Engineer: What is the target?

Analyst: A GLPGLI family protein, possibly just one domain of it. The site is mostly helical, mixing aromatic and charged side chains.

Engineer: The target sequence is: MLRGTLYYIFFSFVISTAFYSTVYGQTKLSIDDKLLQDSIYKSNKKKVLNFSMKEFDALFFEYFEKKNDASLIMTKPQFYNYTVQIATFSDRLAALYPEQKQVAEENKARWLSESYEDYLEYKASQKK

The starting nanobody, numbered sequentially along its chain, is: QVQLVESGGGSVQAGGSLRLSCAASGQTSRIFKMGWFRQAPGKEREGVAALSTSSGRTYYADSVKGRFTVSLDNAKNTVYLQMNSLKPEDTALYYCAATSSFLIQLLVPSEYAYWGQGTQVTVSA

Computed backbone of the complex, before any changes:
């Protein structure tokens, strides 16, 4: 158990903590990918900010169903369509639950920082 | 604060069924997700199932899909895990977990803030 218990904590801490830096622990987003994310944000902002919790849960759970389906690889636009909308919902959560605003901002950054290349690496590890 | 108490663990033969319960108490109004996790000896804790308290939507690990069902009884503040067609590899200490965080990775233990003490499930061949 040399690093096992702390590995669990460190693994989660590294993945979930925007404070460390957007540079560490992620594949760098290209300018084209950032432009695509921005386009998806602008197209979906109004809808996402008006989601009910049920509507958001449908999107959120569908993302994990597709992400973890070994027979499916999402396209880059499909992938960012999920992660950008999930990230955008953070702004609504911050408004609804002001006591969680800092956590919501950190989660928004975390969801926007995951690149399509990170997703493809994850999918490659699933096929092993 | 939220307190979680599991029950319903035990020993069964392969192919059997068990129903686990997780009673939640305390400040449960801000709990947005609940989940079941398990840890076999010498292995890391892994996610089994997750449930949204807002919508009732559920998600399952591939290893348990079609065999396990998670459900919520709001009147009793209790989450259940119905485990059917049990296999020896399902042998583990089963934990109930809950979180007030909303945008969490569904089956990742570190995303959950509140944990029960666990209930043992042993499945013999």
């Amino acid at each position: 158990m040399l690093r096992g218990t702390l590995y669990y904590i460190f693994f989660s801490f590294v993945i979930s903590t925007a404070f460390y830096s957007t540079v560490y622990g992620q594949t760098k987003l290209s300018i084209d990918d950032k432009l695509l994310q921005d386009s998806i944000y602008k197209s979906n902002k109004k809808k996402v900010l008006n989601f009910s919790m049920k509507e958001f849960d449908a999107l959120f759970f569908e993302y994990f169903e597709k992400k973890n389906d070994a027979s499916l690889i999402m396209t880059k636009p499909q992938f960012y369509n999920y992660t950008v909308q999930i990230a955008t919902f953070s702004d609504r959560l911050a408004a609804l639950y002001p006591e969680q605003k800092q956590v919501a901002e950190e989660n928004k950054a975390r969801w926007l920082s995951e690149s399509y290349e990170d997703y493809l690496e994850y999918k490659a590890s699933q096929k092993k | 604060q939220v307190q979680l108490v599991e029950s319903g663990g035990g020993s069964v033969q392969a192919g059997g069924s068990l129903r686990l319960s997780c009673a939640a108490s305390g400040q449960t109004s801000r709990i947005f997700k609940m989940g079941w996790f398990r840890q076999a000896p010498g292995k890391e804790r892994e996610g089994v199932a997750a449930l949204s308290t807002s919508s009732g939507r559920t998600y399952y690990a591939d290893s348990v899909k079609g065999r396990f069902t998670v459900s919520l009884d709001n009147a009793k503040n209790t989450v259940y895990l119905q485990m059917n067609s049990l296999k020896p590899e399902d042998t583990a200490l089963y934990y109930c977990a809950a979180t007030s965080s909303f945008l969490i990775q569904l089956l990742v233990p570190s995303e959950y803030a509140y944990w029960g003490q666990g209930t043992q499930v042993t499945v013999s061949a």

How are effects judged?

Analyst: Nothing is measured in a lab; structures are predicted, and outcomes reflect how the modelled interface scores. Each variant is compared with the parent, the best design so far.

Engineer: What do L103R, Q105K and S110D do in the nanobody's CDR3?

Analyst: They bring a large predicted loss, with no reliable pose. Binder Leu103 sits among target Phe56, Ile86, Leu93 and Trp111, a greasy pocket that probably resists charge. Binder Gln105 touches target Phe64, while Ser110 has no steady partner.

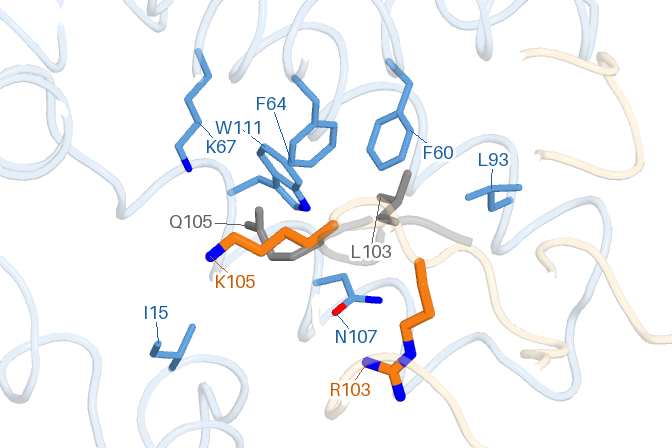
L103R and Q105K on the parent's pose near target Phe64, Leu93 and Trp111, with old side chains gray, new ones orange and target residues blue. Throughout, dashed lines are the polar contacts of just the one model drawn; only those that persist from model to model count as bonds in the text.

Engineer: And S54I in CDR2 with E111S in CDR3?

Analyst: That variant scores below the parent. Binder Ile54 meets target Met53 just as serine does, but removing Glu111 costs a salt bridge to target Arg110, which may contribute.

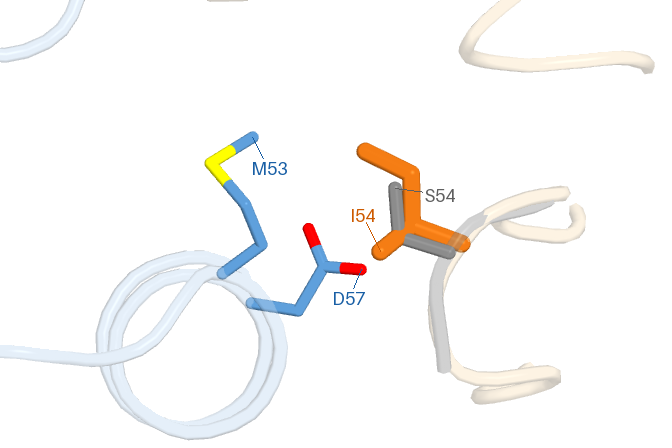
S54I beside target Met53 and Asp57.

Engineer: How about R57T in CDR2, with L103S and S110F?

Analyst: They are expected to hurt badly, and no dependable pose emerges. Binder Arg57 can no longer pair with target Glu65, and serine is probably too small and polar for Leu103's pocket.

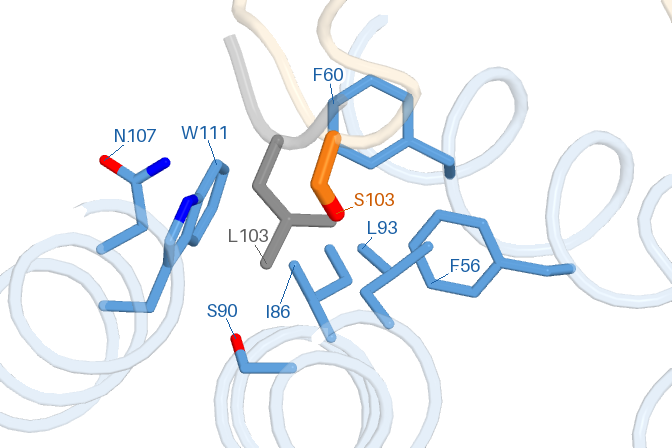
L103S on the parent's pose, near target Phe56, Ile86 and Trp111.

Engineer: What about I104L and L106D in CDR3?

Analyst: Another large predicted loss, without a trustworthy pose. In the parent, Ile104 only grazes the target, whereas Leu106 lies against target Phe60, Phe61 and Phe64. Burying aspartate against those rings is the likelier problem.

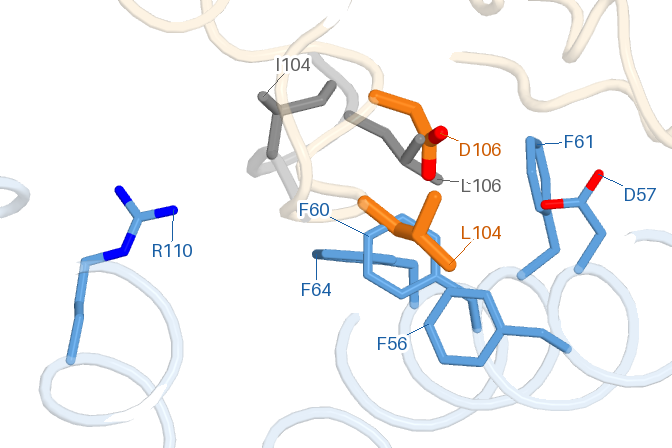
I104L and L106D on the parent's pose, near target Phe60, Phe61 and Phe64.

Engineer: Suppose I104L comes with K33Y in CDR1?

Analyst: This pair far outperforms the parent in silico and replaces it. Binder Tyr33 trades lysine's salt bridge to target Asp57 for a hydrogen bond, and its ring plausibly suits neighbouring Phe60 and Phe61. Binder Leu104 now nestles against target Asn107, Arg110 and Trp111. Neither substitution is isolated, so they share the credit.

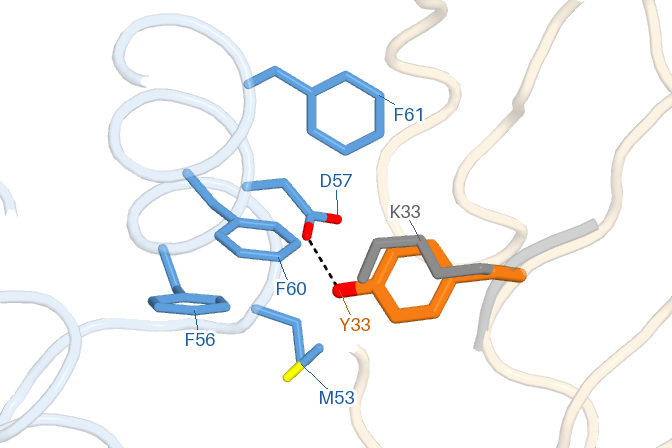
K33Y beside target Asp57, Phe60 and Phe61.

Engineer: What follows from F32Y in CDR1 and Y59F in CDR2?

Analyst: A predicted loss. Binder Tyr32 keeps the contact with target Tyr97. Binder Phe59 still lies along target Phe61, Phe64 and Glu65, but lacks the hydroxyl to hydrogen-bond with Asn68, a possible cost.

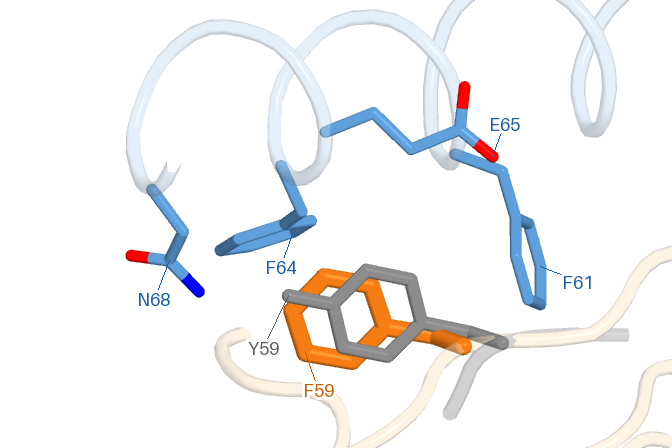
Y59F beside target Phe61, Phe64, Glu65 and Asn68.

Engineer: And A50R with R57L, both in CDR2?

Analyst: They score far below the parent. Binder Leu57 gives up the salt bridge to target Glu65 but touches Asp57, Ala58 and Phe61. Binder Arg50 presses on target Phe61, which alanine only brushes; its bulk may explain why binder Ser52 and Tyr59 lose some packing.

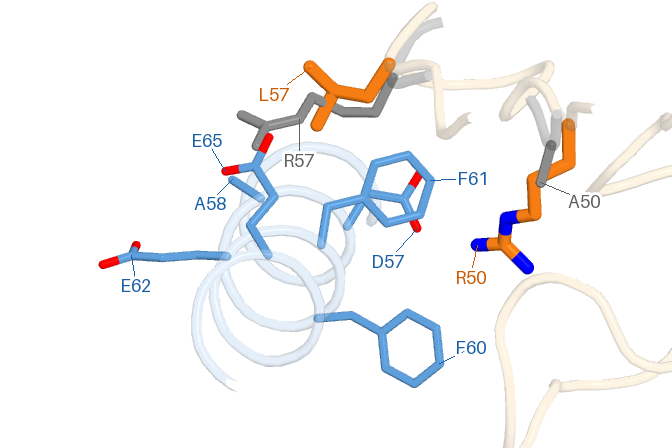
R57L and A50R near target Asp57, Ala58, Phe61 and Glu65.

Engineer: How do S101Y, F102Q and L104S fare in CDR3?

Analyst: They underperform in silico. Binder Tyr101 gains contact with target Gln100 and Val103. Binder Gln102, replacing a ring against target Leu93 and Tyr97, hydrogen-bonds to Ser90, while binder Ser104 swaps leucine's packing for a hydrogen bond to target Arg110. Those bonds apparently fail to repay the lost hydrophobic contact.

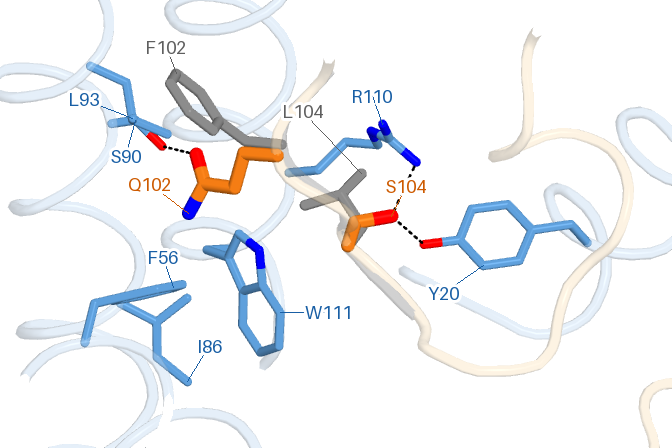
F102Q and L104S near target Ser90, Leu93 and Arg110, with the parent laid onto the new pose.

Engineer: What about Y59W with L106F?

Analyst: The prediction is essentially unchanged, so the parent stays. Binder Trp59 loses target Phe61 and the hydrogen bond to Asn68, but still covers Phe64 and Glu65. Binder Phe106 meets the same phenylalanines as leucine. This face seems to tolerate larger rings.

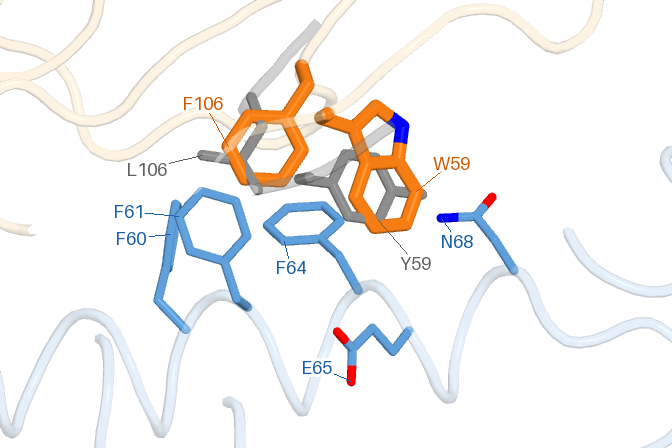
Y59W and L106F near target Phe60, Phe61, Phe64 and Asn68.

Engineer: And R30K in CDR1 with Q105W?

Analyst: They are expected to hurt. Binder Lys30 loses arginine's faint contact with target Glu99, while Trp105 adds packing on target Phe64 and Arg110. The contacts don't clearly explain the drop.

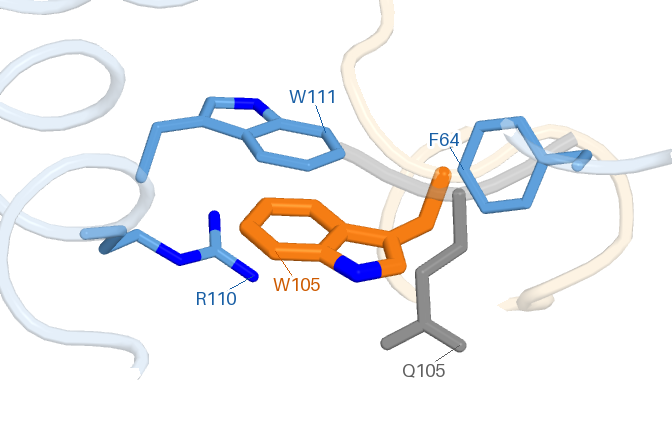
Q105W beside target Phe64, Arg110 and Trp111.

Engineer: What happens with R30F, F32Y and F102Y?

Analyst: The variant scores below the parent. The pose shifts, and binder Phe30 and Tyr32 find no steady partners. Binder Tyr102 keeps target Leu93 but loses Tyr97, Gln100 and the backbone hydrogen bond to Asn107. Its hydroxyl may fit poorly there.

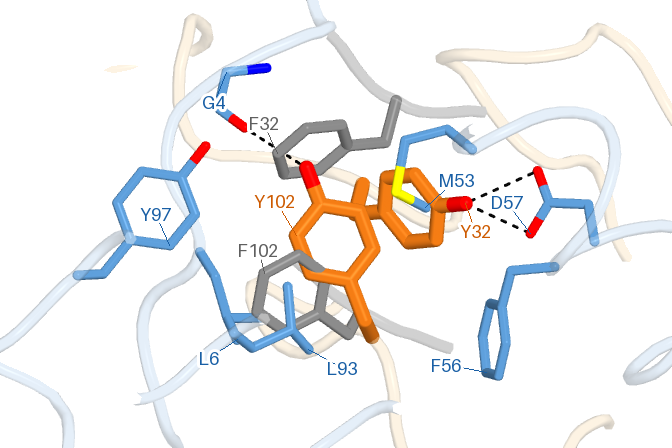
F102Y and F32Y near target Phe56, Leu93 and Tyr97.

Engineer: How about R30T, R57M and L103M?

Analyst: Together they give a predicted gain, and this becomes the parent. Unlike arginine, binder Thr30 settles against target Tyr97, Glu99 and Gln100, hydrogen-bonding to the last. Binder Met57 lies across target Asp57, Ala58 and Phe61, so the Glu65 salt bridge appears dispensable. Binder Leu103 by now rests only on target Phe60, and methionine makes just glancing contact. Meanwhile, binder Phe32 gains target Met53 and Leu93.

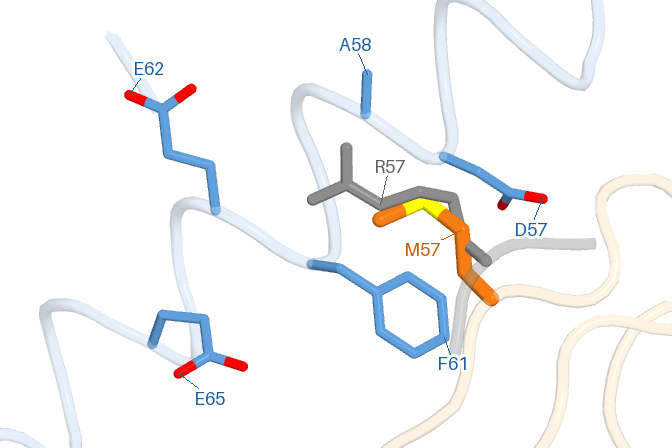
R57M beside target Asp57, Ala58, Phe61 and Glu65.

Engineer: What do S101V and F102K do?

Analyst: They are expected to hurt considerably. Binder Val101 firms up serine's light touch on target Val103. But Phe102 now occupies the pocket of target Phe56, Phe60, Phe89 and Leu93, and lysine gives up that packing, presumably because its charge resists burial.

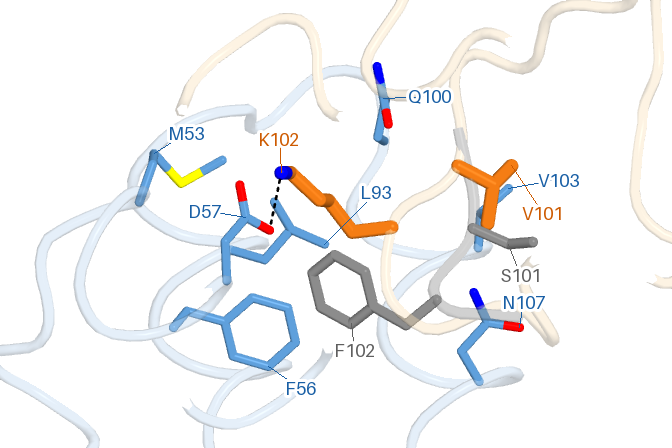
F102K and S101V near target Phe56, Leu93, Val103 and Asn107.

Engineer: And S101I with F102V?

Analyst: That variant falls far below the parent in silico. Binder Ile101 leans on target Val103. Binder Val102 retains target Phe56 and Leu93 but loses Phe60, Phe89 and the backbone hydrogen bond to Trp111. Valine is hydrophobic, but perhaps too short.

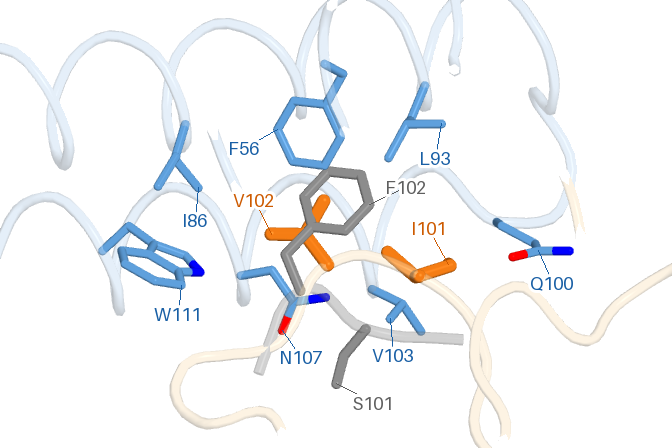
F102V and S101I near target Phe56, Leu93, Val103 and Trp111.

Engineer: What about F32M, M57L and Y59S?

Analyst: The result is a predicted loss, with a shifted pose. Binder Leu57 keeps methionine's partners, but Met32 leaves target Met53, Leu93 and Tyr97, and Ser59 reaches only target Phe61. Removing the rings is the likelier cause.

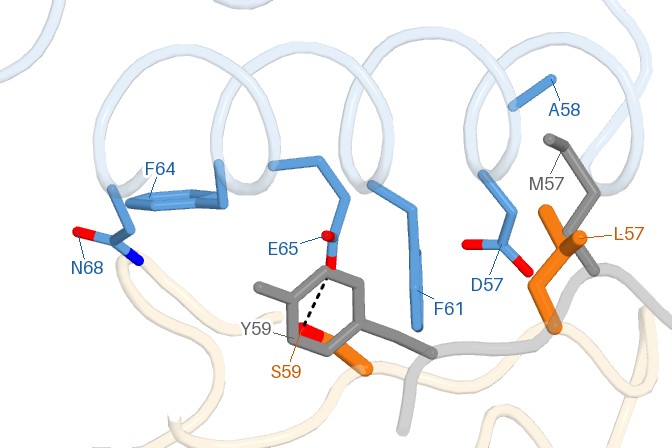
M57L and Y59S near target Asp57, Phe61, Phe64 and Asn68.

Engineer: And F32E with Y59Q?

Analyst: They underperform sharply in silico. Binder Glu32 merely skims target Met53, and Gln59 keeps target Phe61 while losing Phe64, Glu65 and Asn68. Polar chains seem to be poor stand-ins for these rings.

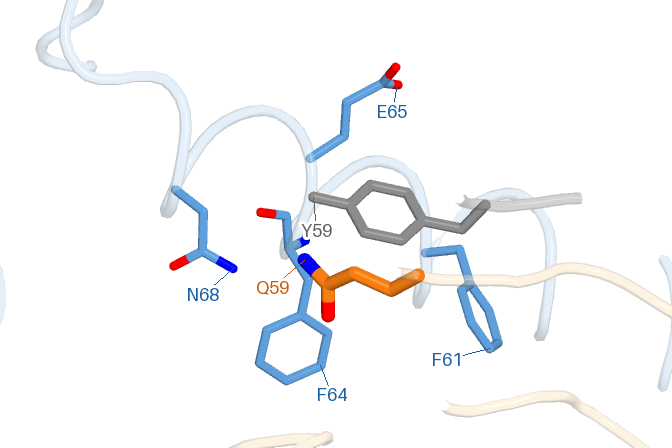
Y59Q beside target Phe61, Phe64, Glu65 and Asn68.

Engineer: How does S101I do with F102L?

Analyst: It scores above the parent and takes its place. Binder Ile101 rests on target Asn107. Binder Leu102 keeps phenylalanine's pocket contacts and backbone hydrogen bonds, and adds target Ile86. Only position 102 differs from the Ile101–Val102 variant, so the predictions clearly prefer leucine to valine there, though the gain over the parent belongs to the pair.

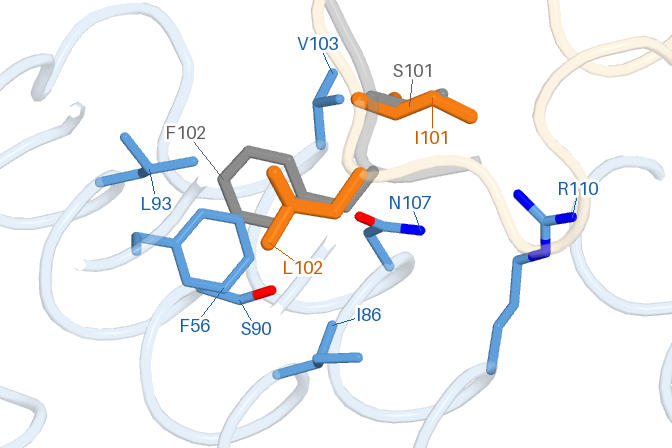
F102L and S101I near target Phe56, Ile86, Leu93 and Asn107.

Engineer: Which design is best overall?

Analyst: That one, carrying R30T, K33Y, R57M, S101I, F102L, L103M and I104L. It scores far above the start, with a confidently predicted interface. Its sequence is: QVQLVESGGGSVQAGGSLRLSCAASGQTSTIFYMGWFRQAPGKEREGVAALSTSSGMTYYADSVKGRFTVSLDNAKNTVYLQMNSLKPEDTALYYCAATSILMLQLLVPSEYAYWGQGTQVTVSA

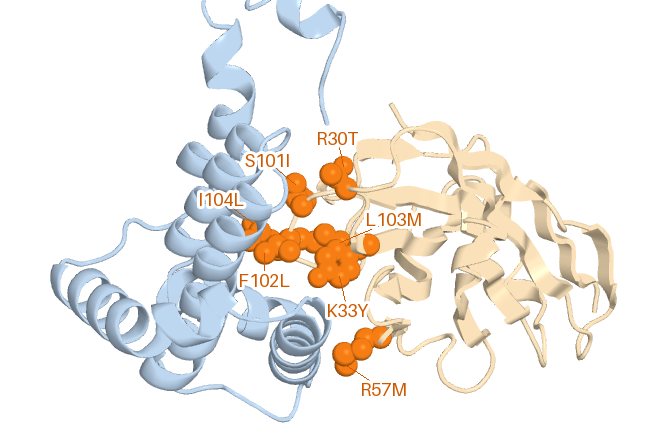
The final complex, with the target pale blue, the binder pale orange and side chains that differ from the start as orange spheres.

Engineer: What does this target want from a binder?

Analyst: The predictions favor hydrophobic packing edged with hydrogen bonds. In CDR3, that means leucine at 102 for the pocket around target Phe56, Ile86 and Leu93, leucine at 104 against target Trp111, and leucine or phenylalanine at 106 on target Phe60, Phe61 and Phe64.

Elsewhere on the binder, they favor Phe32 against target Tyr97, a large aromatic at 59, and Met57 over target Phe61. Binder Tyr33, Ser52 and Ser55 hydrogen-bond to target Asp57, binder Thr30 to target Gln100, and binder Glu111 pairs with target Arg110.

They disfavor charge in the pocket or against the phenylalanines, short or polar side chains at binder 102, and removing the rings at 32 and 59. Because substitutions come in groups, these single-position preferences remain inferences.